# Shaping a nanobody against ThiS

A protein surface that mixes nonpolar side chains with charged groups and exposed backbone poses a chemical problem: a binder has to cover the greasy parts while offering partners to any polar groups it shields from water. Here that surface belongs to ThiS, a small bacterial protein of thiamine biosynthesis.

Target sequence: MDFRFSRPYKTQVISIRLNGEWQKISETTHLAQLISELRVDIQKVAVAKNLEVVLRSELGNTRMQDGDEIEIFHAVGGG

Starting nanobody: EVQLVESGGGVVQPGGSLRLSCVASRISYRLLLMAWYRQTPGNQRDWLATINSDGRTKYADSVKGRFTVSRDNAKNTVYLQMNSLRPEDTALYYCRDAINGYWGQGTLVTVSS

Folding the sequences together gives this model.
Amino acid sequence: MDFRFSRPYKTQVISIRLNGEWQKISETTHLAQLISELRVDIQKVAVAKNLEVVLRSELGNTRMQDGDEIEIFHAVGGG
Amino acid sequence: EVQLVESGGGVVQPGGSLRLSCVASRISYRLLLMAWYRQTPGNQRDWLATINSDGRTKYADSVKGRFTVSRDNAKNTVYLQMNSLRPEDTALYYCRDAINGYWGQGTLVTVSS
């Protein structure tokens, strides 16, 4: 019996530019997961996607698309 | 605490040019990701342009080709060069530190004959 109606698909790999360097990632990776894989303390950084800051509360719900530019800044807290 | 101070606004004729400046005070401060917005009465602030520390830029379609954002890191200053100004560019212009969420007080640009 064939159940592939649900999908012939696999998780797609996309290319993003992370701090100026192209990388391949799974299309299902959220920003919080990406930061975790880089072993960066999420509390010590700010993240921008396509030159727009992503709120820390939204990092776990923000996916990326092919061609996205991601920047991770060591933003000192404050303010 | 950082302070952002815009300047360079004024009255200019249609087709004219102005250059706005945004200076960050508190000398240890670094401009990592800076943006320009504008606001007309009764409306939300509209994003215009963003510049990162590497000098990469992004523009709203309404100003692309007419406005140029640039920076001088030695002076902790971001600029907005506005060319081919139109009456609809009349607004209060703000700079913003997009990383830390600070806003300047704004500088008024009036384009009228």

All structures and outcomes here are computed predictions, and none has been checked by experiment. Each trial alters the parent, meaning the best design so far, and every change is in the binder, whose residues are numbered sequentially rather than by an antibody scheme. The starting nanobody has no reliable placement on ThiS.

## Trial 1: N52L/K58R/I99L/N100T

N52L/K58R/I99L/N100T gives a predicted loss. CDR2 and CDR3 each give up an amide, but neither design docks convincingly, so contacts cannot explain the result.

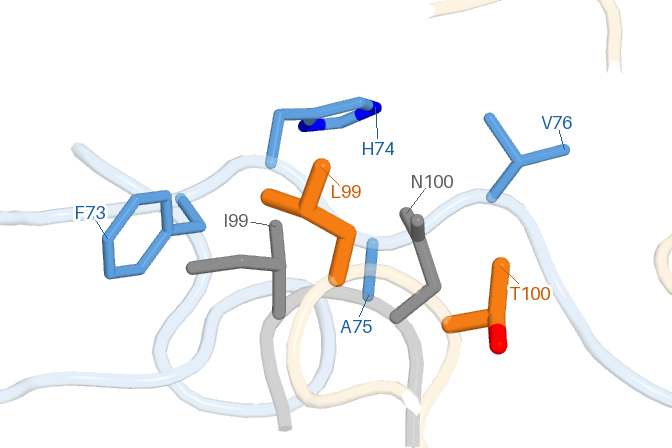
I99L and N100T near target F73 and H74, with the old binder laid onto the new pose; old side chains are gray, new ones orange and target residues blue. In every panel, a dashed line is a polar contact in that particular model; the description keeps to bonds found in a majority of the models.

## Trial 2: T50V/R56V/I99T/Y102T

T50V/R56V/I99T/Y102T leaves predicted affinity about level. CDR2 becomes greasier and CDR3 trades two larger side chains for threonines, yet the placement remains uncertain. The parent stays.

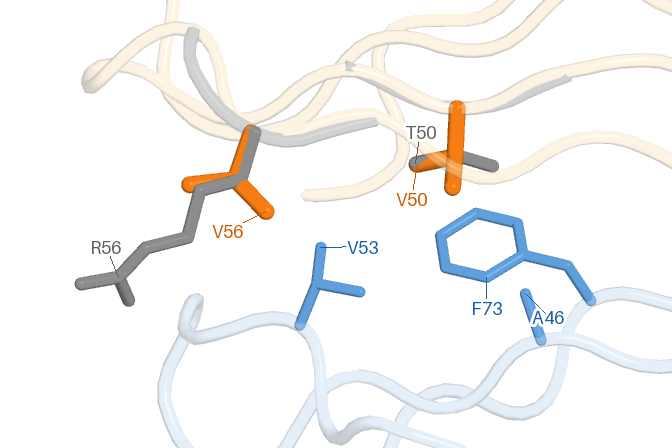
R56V and T50V with target A46, V53 and F73, the old binder laid onto the new pose.

## Trial 3: Y29N/I99M

With Y29N/I99M, the modelled interface deteriorates. CDR1 loses an aromatic ring and CDR3 gains a flexible side chain, with no trustworthy contacts to show which matters.

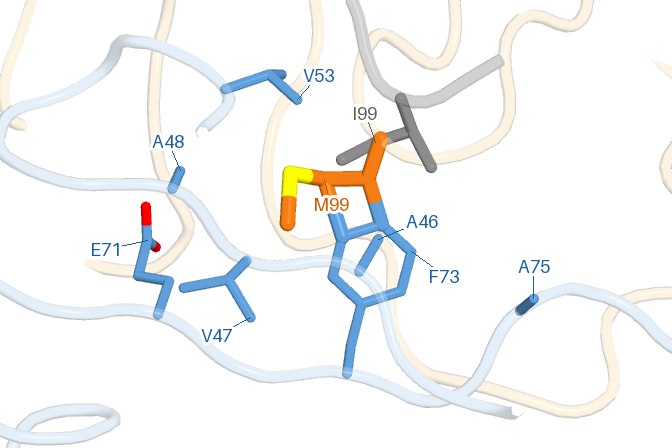
I99M beside target A46, V47, A48 and F73.

## Trial 4: T50K/I99M

Predicted affinity is lower for T50K/I99M. Pairing the methionine with a positive charge in CDR2 leaves the binding orientation unresolved.

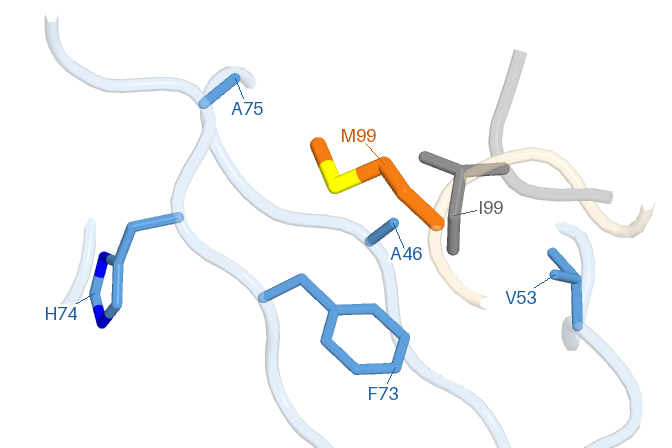
I99M near target A46, V53 and F73.

## Trial 5: T50K

T50K alone brings a predicted loss. A long cation replaces a short hydroxyl side chain in CDR2, but no partner can be reliably assigned to either.

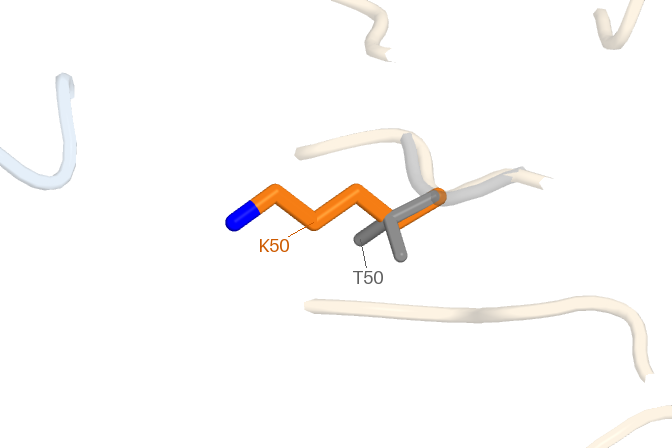
T50K, with the old binder laid onto the new pose and no target residue close enough to draw.

## Trial 6: I99M

I99M by itself lowers predicted affinity. Exchanging a branched hydrophobe for an unbranched one in CDR3 is not enough to settle the nanobody on its target.

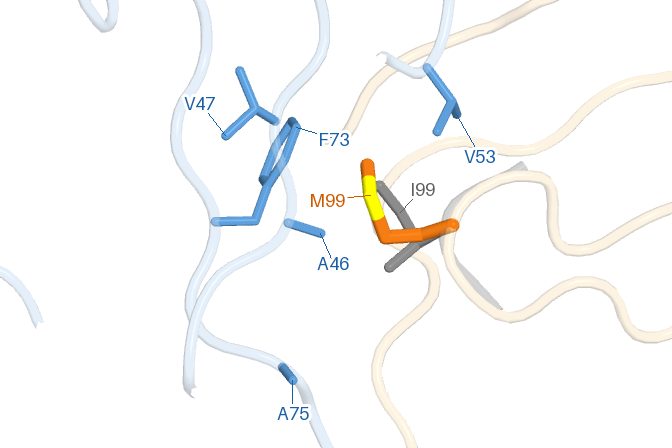
I99M with target A46, V47, V53 and F73.

## Trial 7: T50K/D54G

Under T50K/D54G, the modelled interface deteriorates. CDR2 gains an amine and sheds a carboxylate, still without a dependable pose. The starting design remains the parent.

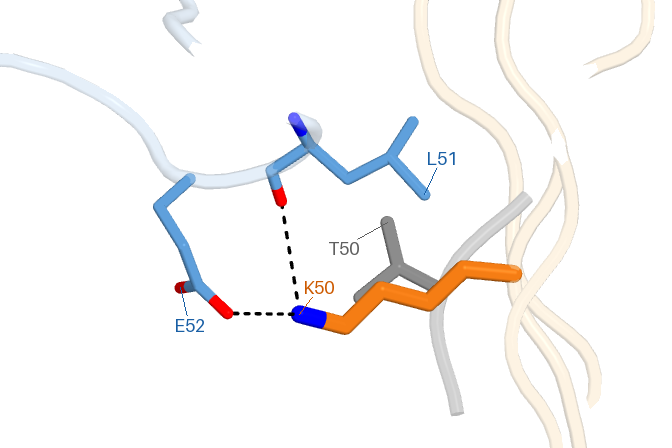
T50K beside target L51 and E52.

## Trial 8: D54G/I99M

D54G/I99M produces a large predicted gain and becomes the parent. A well-defined pose appears. In CDR3, M99 lies against target strand residues A46, V47, A48, E71 and F73, a mostly nonpolar patch suited to a pliable hydrophobic chain. In CDR2, the backbone of G54 hydrogen-bonds to target R17.

Since I99M alone gives a predicted loss, the glycine matters in this pairing, perhaps because its small size and backbone freedom let CDR2 approach the target. D54G is never tried alone, but its result alongside T50K suggests that the two positions cooperate.

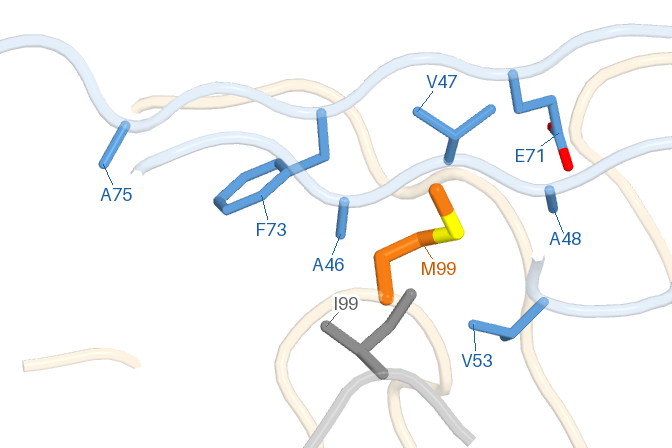
I99M among target A46, V47, A48, E71 and F73.

## Trial 9: L33T/I51A/S53N/N100I

L33T/I51A/S53N/N100I causes a large predicted loss. In the parent, L33 rests against target L51, I51 grazes the same leucine, S53 hydrogen-bonds to target E71, and N100 contacts target F73. The variant has no defined pose. Thinner nonpolar cover for L51 is a plausible cause, although the four changes cannot be separated.

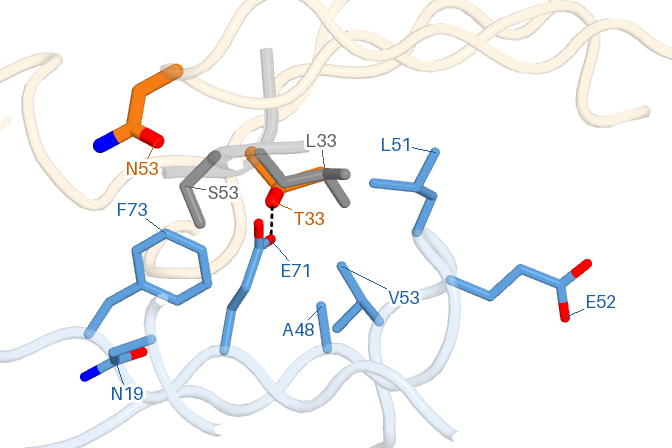
L33T and S53N near target N19, L51 and E71.

## Trial 10: S28F/R30Y/L33G/G54H

Predicted affinity is far lower with S28F/R30Y/L33G/G54H, and the placement becomes unreliable. Binder S28 only brushes target G79, but the other positions have more to lose: R30 bonds to the backbone of target N19, L33 covers target L51, and G54 bonds to target R17. Stripping away the leucine or crowding the glycine's position could each contribute.

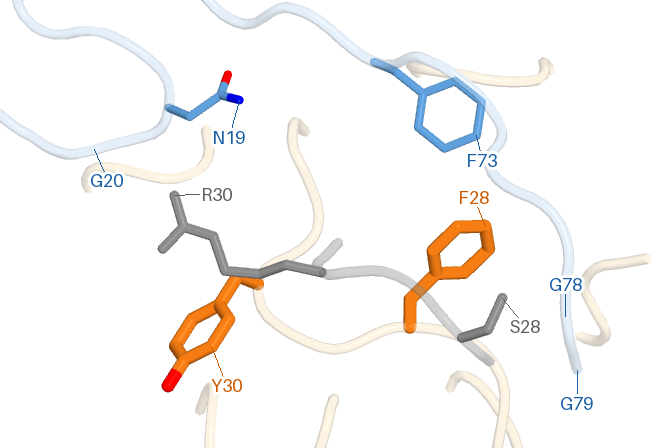
S28F and R30Y laid onto the parent's pose, near target N19, G20 and G79.

## Trial 11: A98G

The modelled interface deteriorates sharply with A98G. This CDR3 alanine makes only glancing contact with target V53, too little to explain why the pose is lost. Its methyl group may instead help hold the loop in a shape that presents neighbouring M99.

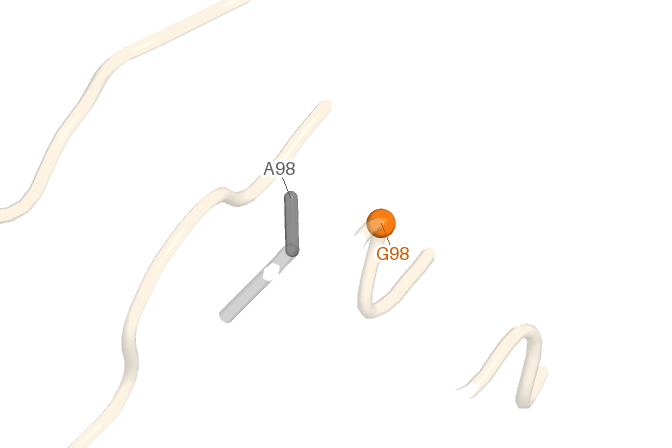
A98G, with no target residue near enough to be drawn.

## Trial 12: T50K

T50K now yields a predicted gain and is carried forward. The threonine simply touches target L51. Lysine keeps that contact, hydrogen-bonds to the L51 backbone and forms a salt bridge with target E52. Binder L33 also gains a backbone hydrogen bond to target E71.

Lysine's hydrocarbon stem and charged tip suit a leucine next to a glutamate. The same change is a predicted loss in trial 5, so it probably helps only once the rest of the binder holds it opposite these partners.

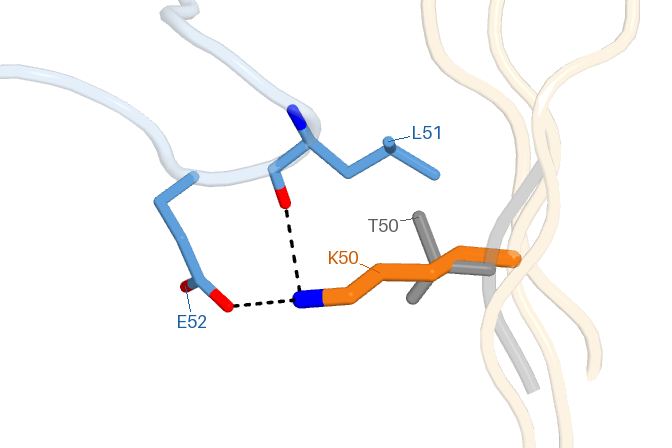
T50K with target L51 and E52.

## Trial 13: L33F

L33F brings a large predicted loss. In CDR1, the leucine sits against target L51 while its backbone bonds to target E71; with phenylalanine, no reliable pose remains. Both are hydrophobic, so shape is the likely issue, with the rigid ring too bulky for the space.

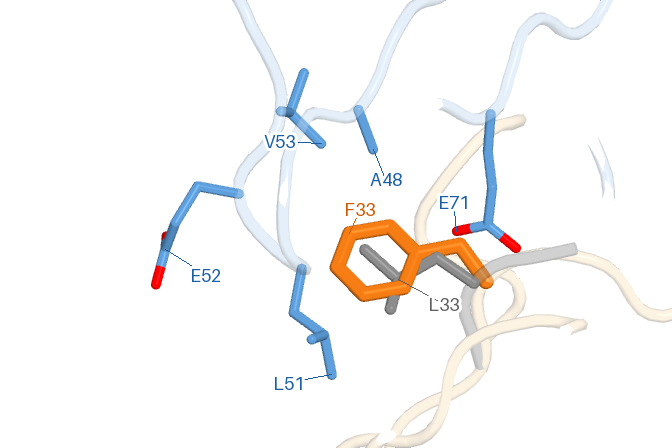
L33F laid onto the parent's pose, beside target A48, L51 and E71.

## Trial 14: N52H/M99I

With N52H/M99I, predicted affinity is much lower and the docking uncertain. The parent's N52 fits against target L51 and E71 and hydrogen-bonds to E69, while its M99 spans the nonpolar patch. Histidine may not match the amide's geometry, and branched isoleucine may lack methionine's reach. Either or both could be responsible.

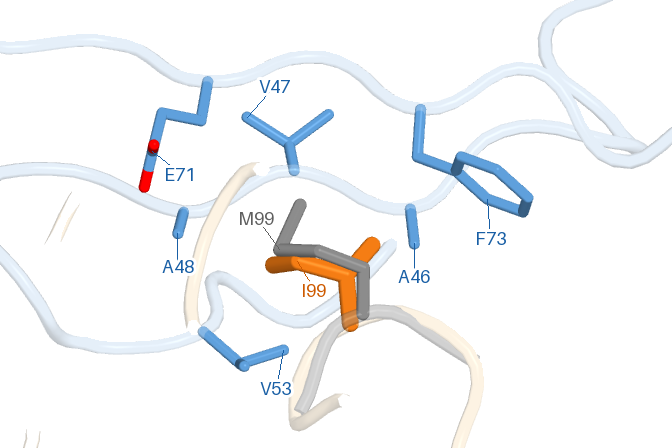
M99I laid onto the parent's pose, near target A46, A48 and F73.

## Trial 15: Y29N

Y29N leaves the modelled interface about as good as before, and the parent is retained. The CDR1 asparagine still touches target F73 and adds a hydrogen bond to the backbone of target H74. That bond may merely offset the surface lost with the ring.

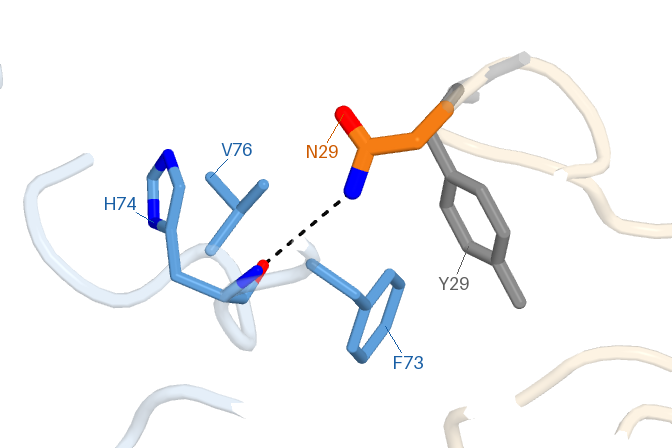
Y29N near target F73, H74 and V76.

## Trial 16: Y29N/S53Y/R56K/N100R

Predicted affinity is higher with Y29N/S53Y/R56K/N100R, and all four changes enter the parent. Binder N29 and R100 keep their positions' contact with target F73. Y53 retains the backbone bond to target E71 but loses serine's other bonds to E71 and G20. K56 still meets target E69 while giving up arginine's contacts with target N50 and L51, and unchanged binder K58 gains a bond to the N50 backbone.

The contacts do not readily explain the gain, and no single change can take credit. They do show that the serine hydroxyl is dispensable in this combination.

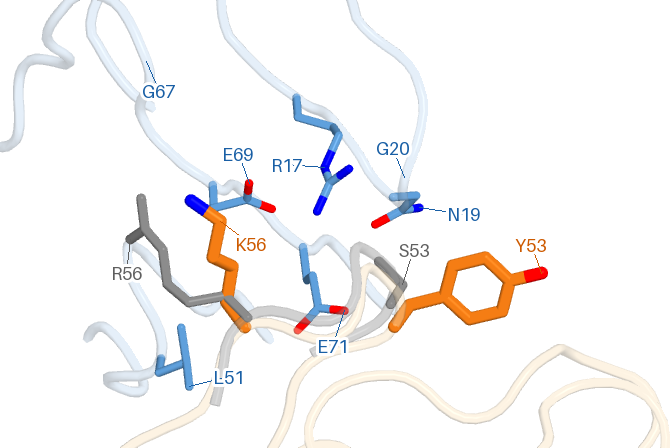
R56K and S53Y with target G20, L51, E69 and E71.

## Trial 17: R30K/L32D/G54R/K58P

R30K/L32D/G54R/K58P leads to a large predicted loss, with no dependable placement. Binder L32 had nestled against target N19, E71 and F73, where aspartate would put one negative charge beside another. Proline cannot reproduce K58's salt bridge with target E52, arginine may crowd position 54, and lysine may alter R30's bond to target N19. Any of these could contribute.

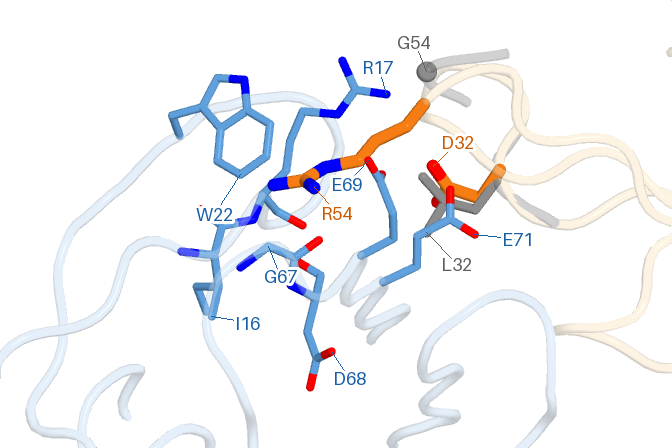
L32D and G54R laid onto the parent's pose, near target R17, E69 and E71.

## The resulting design

The best design is that of trial 16, carrying Y29N/T50K/S53Y/D54G/R56K/I99M/N100R. It shows a large predicted gain over the start and has a confidently modelled interface.

Final sequence: EVQLVESGGGVVQPGGSLRLSCVASRISNRLLLMAWYRQTPGNQRDWLAKINYGGKTKYADSVKGRFTVSRDNAKNTVYLQMNSLRPEDTALYYCRDAMRGYWGQGTLVTVSS

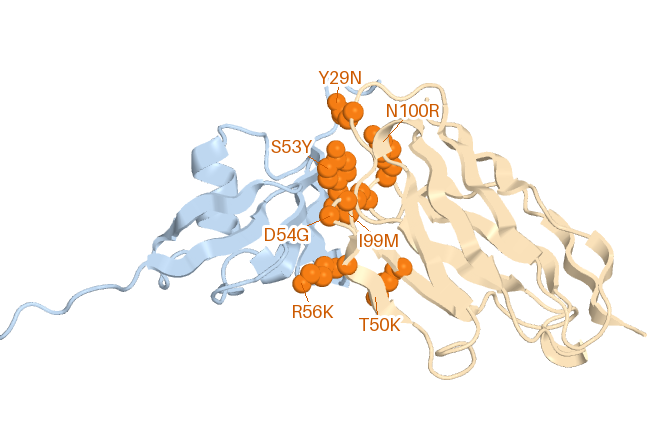
The whole complex, with the target pale blue, the binder pale orange and side chains that differ from the start as orange spheres.

## What ThiS wants from a binder

The predictions favor a flexible hydrophobe, methionine, at binder position 99 to cover target A46, V47, A48 and F73, paired with glycine at 54 beside target R17. Leucines at 32 and 33 extend the nonpolar contact over target F73 and L51. Around this core, binder K50 and K58 pair with target E52, N52 bonds to target E69, R30 reaches the backbone of target N19, and the backbone at 33 and 53 engages target E71.

Binder positions 29, 53, 56 and 100 tolerate some variation. The predictions argue directly against phenylalanine at 33 and glycine at 98. Less certainly, because the changes come in groups, they also disfavor an acid at 32, small residues at 33, bulk at 54, proline at 58 and a return to isoleucine at 99.